# Design review: a minibinder for the DnaJ J domain

The target is the J domain of chaperone protein DnaJ from *Methylibium petroleiphilum*.

Target sequence: DYYETLGVAKNASEEDIKKAYRKLAMKHHPDRNQGDGAKKAEESFKEAKEAYEMLSDAQKRAAYDQYG

Starting binder sequence: SDEDDMAFLIRLAAYYAGDADTARTIITAIFDFMIEVLEKAIANGKGEAKKLLKEVKKSKKKFMANSDNSVAGINKSVATLKALADKIKALNN

The two are predicted to dock like this:
Amino acid sequence: DYYETLGVAKNASEEDIKKAYRKLAMKHHPDRNQGDGAKKAEESFKEAKEAYEMLSDAQKRAAYDQYG
Amino acid sequence: SDEDDMAFLIRLAAYYAGDADTARTIITAIFDFMIEVLEKAIANGKGEAKKLLKEVKKSKKKFMANSDNSVAGINKSVATLKALADKIKALNN
Repeated sequence: DYYETLGVAKNASEEDIKKAYRKLAMKHHPDRNQGDGAKKAEESFKEAKEAYEMLSDAQKRAAYDQYG
Repeated sequence: SDEDDMAFLIRLAAYYAGDADTARTIITAIFDFMIEVLEKAIANGKGEAKKLLKEVKKSKKKFMANSDNSVAGINKSVATLKALADKIKALNN
């Protein structure tokens, strides 16, 4: 689920969600993930972005918590 | 450092300039990071950071209102972030 993707608790604050996204963006940065690992890192980054977009918006987050 | 992390994230936004949805999400996250850093600096007694905090917040508001999703538009926002990051770095000298 999106909380697991960002590595945060389900009751995470908006600030916690923002920090988690930044850490993952830096971890999966193309400068740190070259060669054979670059494609997987880009996929992981896009997964983190999807989770962040869902959880950083209060209305989207509330809908996700209700319906999954 | 926070300044190194900002520079790293700004390069990521530039890397994704051809994917406006992705780039705009990163740019928004960078603005929020800058605000966090400047608020901490003010709380630690660096009152001179207040003017820059207002500038960053104003730039974020302008960015959020701007619908130019072209590569050129994204790169212009990246350049603004680079200039703001330089100003934040200068507060620590």

All structures and binding effects here are computed predictions, not measurements.

## Around target Phe45

The p.Tyr16Arg variant, edited in binder helix 1, is set against the parent (the best design so far, here the starting one), and its predicted binding is far inferior. Binder Tyr16 lies against target Phe45 and Lys46, whereas the arginine variant cannot be placed reliably on the target. Losing the ring and bringing a positive charge near that lysine could both contribute.

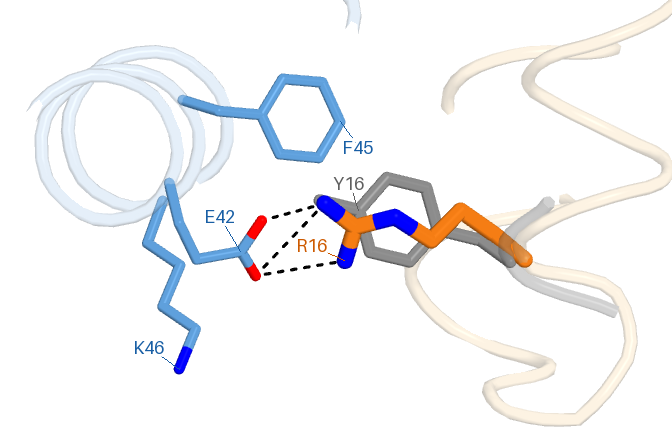
The p.Tyr16Arg edit, with the old side chain gray, the new one orange, and target Glu42, Phe45 and Lys46 blue. Here and below, any dashes link polar atoms that lie close in one sampled model; the discussion ignores those that don't recur across predictions.

In helix 2, the p.Ile26Val variant's modelled grip is about as tight as before. Both side chains touch target Phe45, so isoleucine's extra carbon appears dispensable. With nothing gained, the parent keeps Ile26.

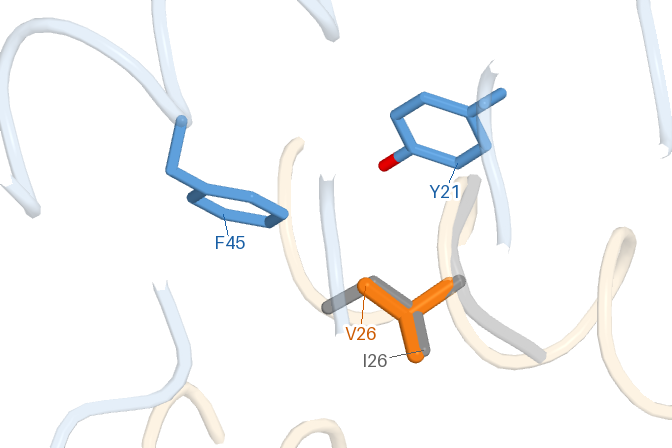
The p.Ile26Val edit beside target Tyr21 and Phe45.

Given p.Tyr16Phe, predicted binding drops sharply. Phenylalanine retains the ring that meets target Phe45 and Lys46, yet no dependable bound arrangement emerges. This suggests that tyrosine's hydroxyl matters too, although the parent's contacts do not show why. Binder Tyr16 stays.

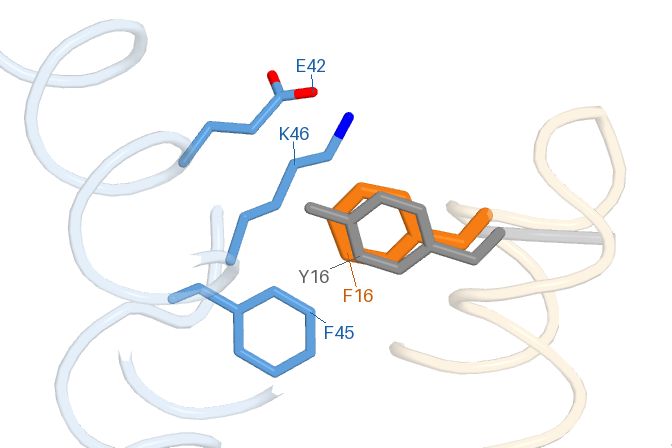
The p.Tyr16Phe edit with target Glu42, Phe45 and Lys46.

## Helix 2 at target Arg22

With p.Phe33Glu, the binder's computed hold loosens greatly. Binder Phe33 rests on target Arg22, while the glutamate variant has no trustworthy placement. An acid may look like the natural partner for arginine, but arginine's long chain and flat head also offer a packing surface, which the ring may use better.

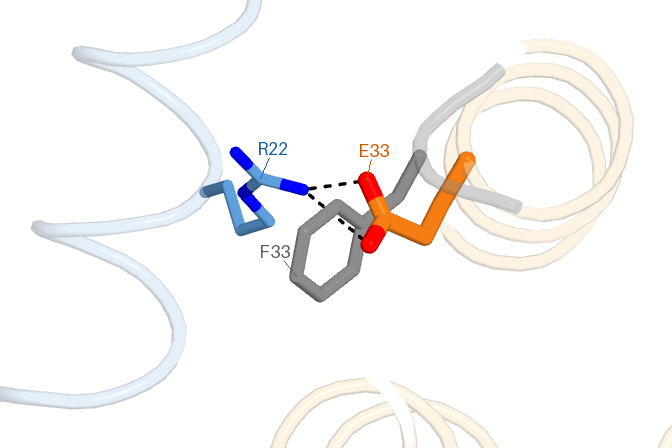
The p.Phe33Glu edit next to target Arg22.

For the p.Phe33Asp variant, we'd expect binding to be much weaker than the parent's. Aspartate keeps contact with target Arg22 and adds a salt bridge to it. However, binder Asp32 loses its packing and salt bridge with target Lys18, and binder Thr25 leaves target Tyr21. The new charge pair apparently cannot repay the loss of a nonpolar side chain and these nearby contacts. Neither acid is adopted.

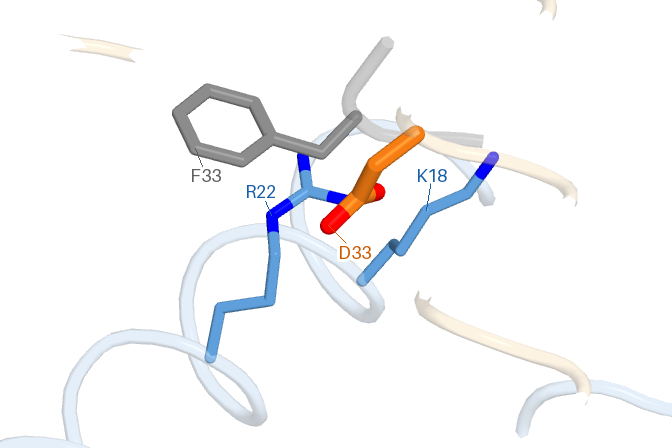
The p.Phe33Asp edit with target Lys18 and Arg22.

## Along the target from Lys18 to Arg32

The predicted effect of p.Leu12Ile on binding is unfavorable. In helix 1, binder Leu12 fits among target Ala25, His29, Pro30 and Phe45. Isoleucine keeps His29 and Phe45 but trades the others for target Met26. Binder Phe8 also loses its backbone hydrogen bond with target His29, and binder Tyr16 parts from target Lys46. Branching closer to the backbone probably disturbs the fit, and leucine is retained.

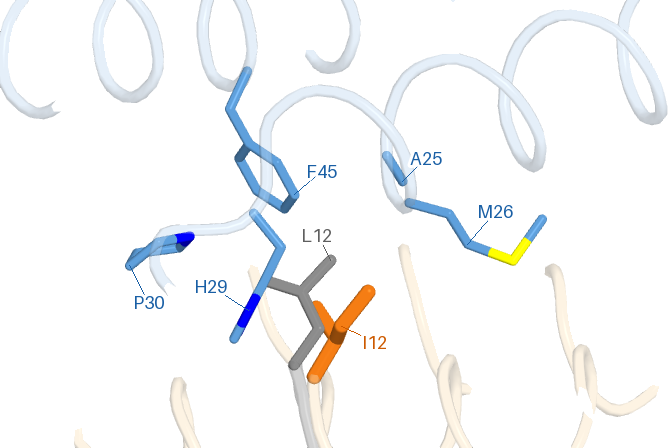
The p.Leu12Ile edit among target Ala25, Met26, His29, Pro30 and Phe45.

Compared with the parent, the p.Asp32Trp variant is predicted to bind far less well. Binder Asp32, in helix 2, lies against target Lys18 and forms a salt bridge with it. Tryptophan cannot supply that charge and may be too bulky, although the variant's placement is too uncertain to tell. The edit is dropped.

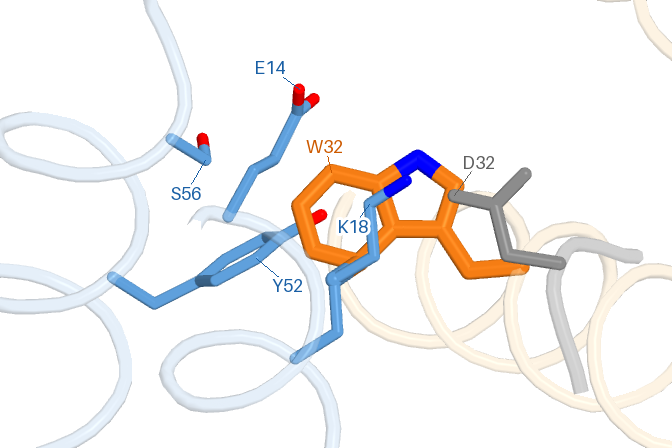
The p.Asp32Trp edit with target Glu14, Lys18, Tyr52 and Ser56.

The p.Phe8Leu variant's predicted grip is much tighter than before. In helix 1, binder Phe8 touches target Met26, His29, Asp31 and Arg32, with a backbone hydrogen bond to His29. Leucine keeps all of this except the Asp31 contact. No added contact explains the gain, but a smaller, more flexible nonpolar side chain may settle more easily here. This variant becomes the parent.

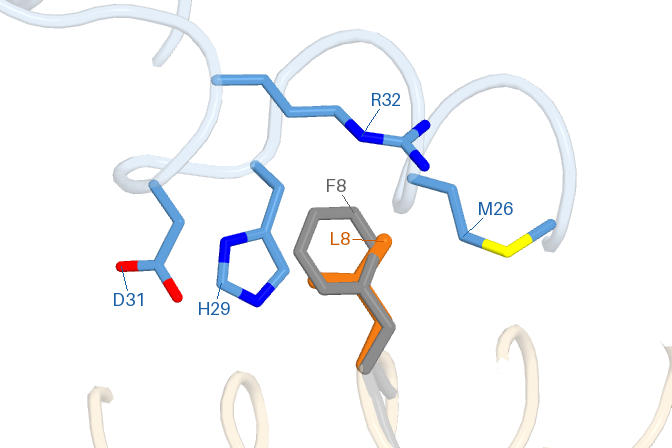
The p.Phe8Leu edit with target Met26, His29, Asp31 and Arg32.

## Helix 2 behind the contact face

Given p.Met34Lys, computed binding falls steeply. Neither residue makes a lasting contact with the target, and the only change elsewhere is new packing of binder Thr25 against target Glu53, so the contacts do not explain the result. Methionine may support the binder's own fold in a way that charged lysine cannot. It remains in the parent.

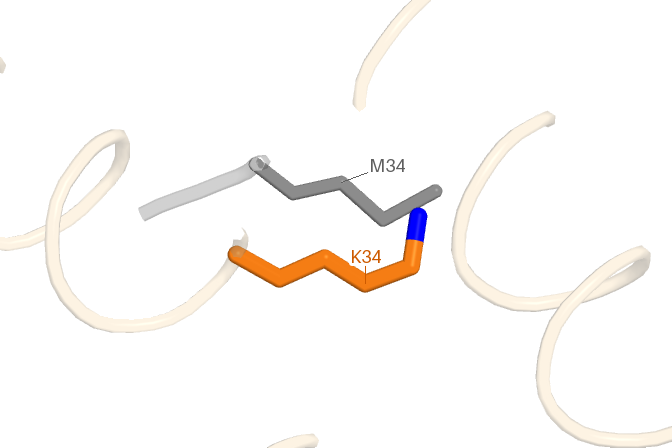
The p.Met34Lys edit, with no target residue near enough to draw.

## Helix 1 at target His29 and Asp31

With p.Leu8His, the modelled hold loosens greatly. Histidine preserves the contact with target Met26 and the backbone hydrogen bond to target His29, but no longer nestles against target His29 or Arg32. Binder Asp5 also comes away from target Met26. A polar ring seems a poor substitute for leucine's nonpolar surface, and binder Leu8 is kept.

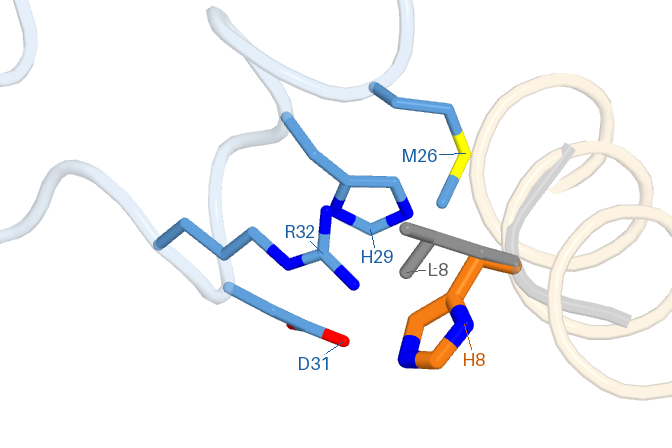
The p.Leu8His edit with target Met26, His29, Asp31 and Arg32.

For the p.Arg11Val variant, we'd expect far weaker binding than the parent's. Binder Arg11 forms a salt bridge with target Asp31, whereas the short, neutral valine touches target His29 instead. That packing apparently does not replace the charge pair, so arginine stays.

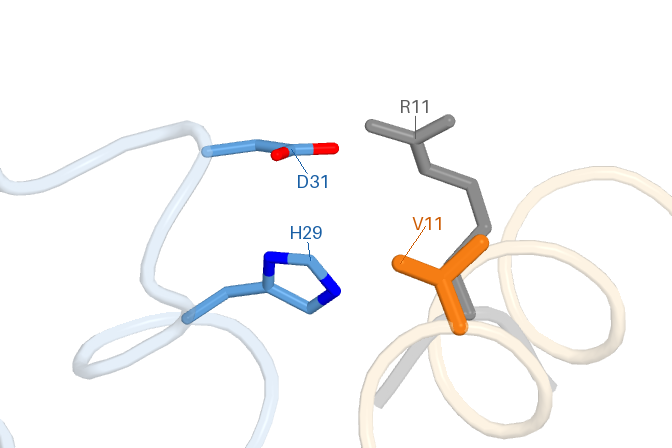
The p.Arg11Val edit beside target His29 and Asp31.

## Helix 2 and the loop leading into it

The computed effect of p.Ala29Asp on binding is favorable. Binder Ala29 touches only target Tyr21. Aspartate keeps that contact, reaches target Arg22 with both packing and a salt bridge, and hydrogen-bonds to target Tyr52. Elsewhere, binder Asp21 loses its salt bridge with target Lys49 but also escapes the like charge of target Glu53, and binder Thr25 leaves target Tyr21. Here an acid can engage the arginine while binder Phe33 remains, which may explain the contrast with the acids at position 33. The edit joins p.Phe8Leu in the parent.

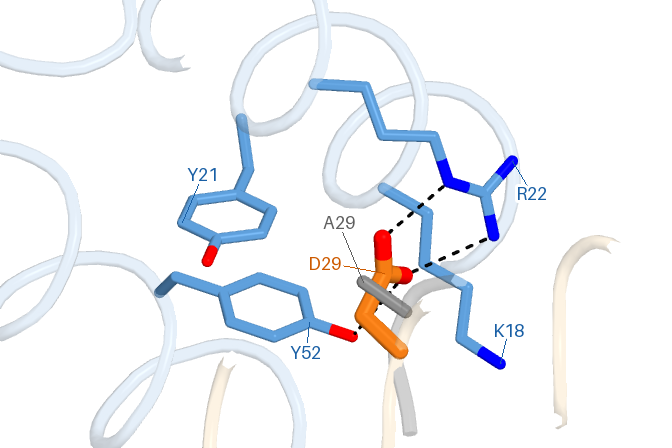
The p.Ala29Asp edit with target Lys18, Tyr21, Arg22 and Tyr52.

Set against this parent, the p.Asp19Glu variant is about equal in predicted binding. Either acid in this binder loop pairs with target Lys46. The longer glutamate also approaches the negative charge of target Glu42, and binder Asp29 loses its hydrogen bond to target Tyr52. Preserving the salt bridge seems to be enough, but the edit brings no gain and is not carried forward.

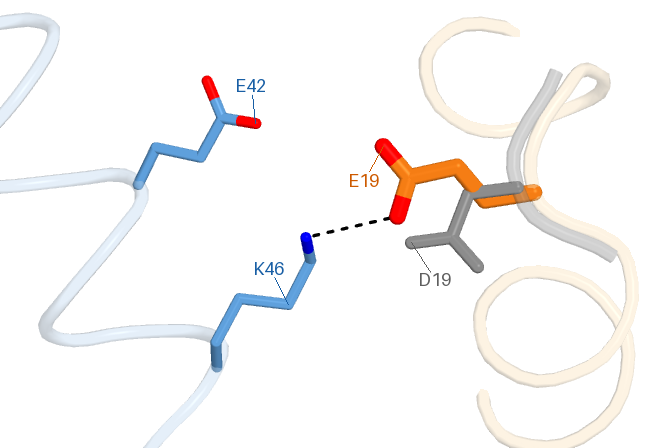
The p.Asp19Glu edit near target Glu42 and Lys46.

The p.Asp29Met variant's modelled grip is looser than the parent's. Methionine still lies against target Tyr21 and Arg22, but forfeits the salt bridge to Arg22 and the hydrogen bond to target Tyr52. Binder Thr25 regains target Tyr21, while binder Glu36 pairs with target Lys19 and nears the like-charged target Glu15. These changes apparently fall short of what the acid provides, so binder Asp29 stays.

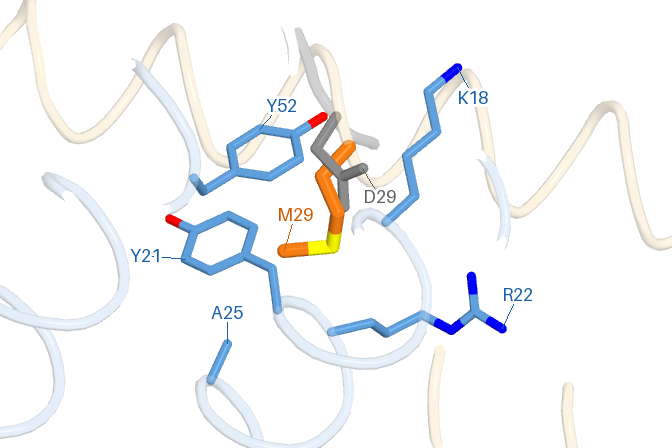
The p.Asp29Met edit with target Lys18, Tyr21, Arg22, Ala25 and Tyr52.

Given p.Asp19Trp, predicted binding drops. The loop's salt bridge to target Lys46 disappears, and tryptophan finds no stable partner on the target. Binder Tyr16 also loses that lysine and binder Asp29 loses its bond to target Tyr52, although binder Asp21 recovers its pairing with target Lys49. Together with the tolerated glutamate, this suggests that the loop position needs a negative charge. The parent is unchanged.

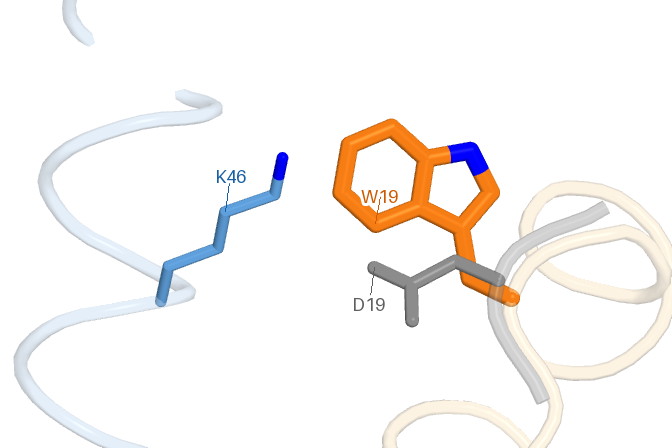
The p.Asp19Trp edit beside target Lys46.

With p.Phe33Val, the predicted hold is essentially unchanged. Valine still meets target Arg22, though binder Leu9 no longer does, and the hydrogen bond from binder Asp29 to target Tyr52 is lost. Since both acids fare much worse here, albeit in an earlier parent, nonpolar character seems to matter more than the ring. The parent keeps Phe33.

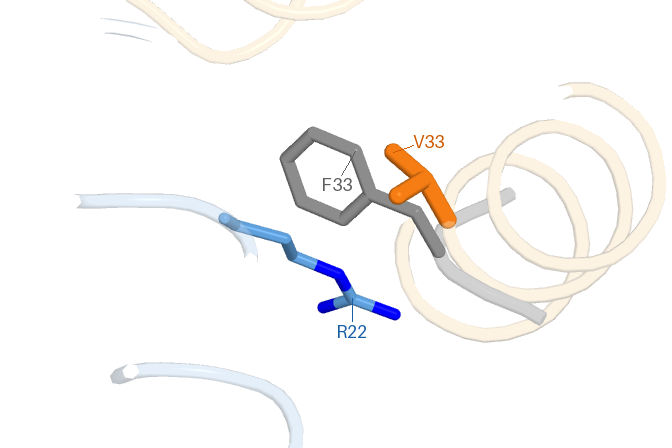
The p.Phe33Val edit next to target Arg22.

## The interface as a whole

The best design carries p.Phe8Leu and p.Ala29Asp. It is predicted to bind far better than the starting design, and its interface is modelled with confidence.

Final binder sequence: SDEDDMALLIRLAAYYAGDADTARTIITDIFDFMIEVLEKAIANGKGEAKKLLKEVKKSKKKFMANSDNSVAGINKSVATLKALADKIKALNN

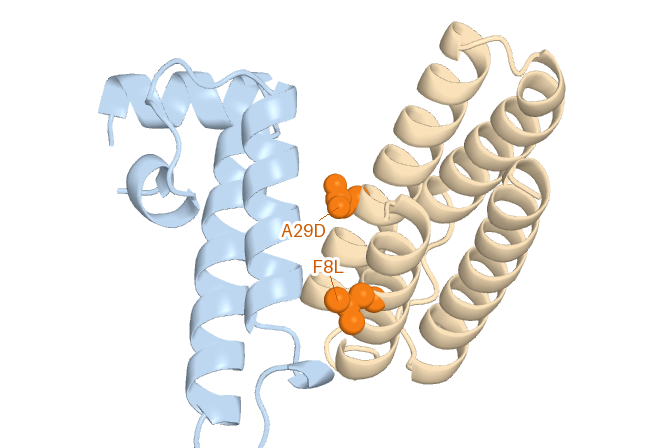
The final complex, with the target pale blue, the binder pale orange, and binder Leu8 and Asp29 as orange spheres.

The predictions favor a closely fitted, largely nonpolar center. Binder Leu8 covers target Met26 and His29, while binder Leu12, Tyr16, Thr22 and Ile26 gather around target Phe45. Among the residues tried, leucine is preferred at binder positions 8 and 12, and tyrosine at 16. Positions 26 and 33 both tolerate the smaller valine.

Around that center, they favor complementary charges: binder Arg11 for target Asp31, an acid at binder position 19 for target Lys46, binder Asp29 for target Arg22, and binder Asp32 for target Lys18. The hydrogen bond to target Tyr52 looks less important, since variants can lose it with little predicted effect.

The predictions argue against replacing those charges with hydrophobic side chains, and against an acid at binder position 33, histidine at 8 or lysine at 34. Even conservative edits deserve caution at positions 12 and 16, where a shifted branch or a missing hydroxyl is enough to weaken modelled binding.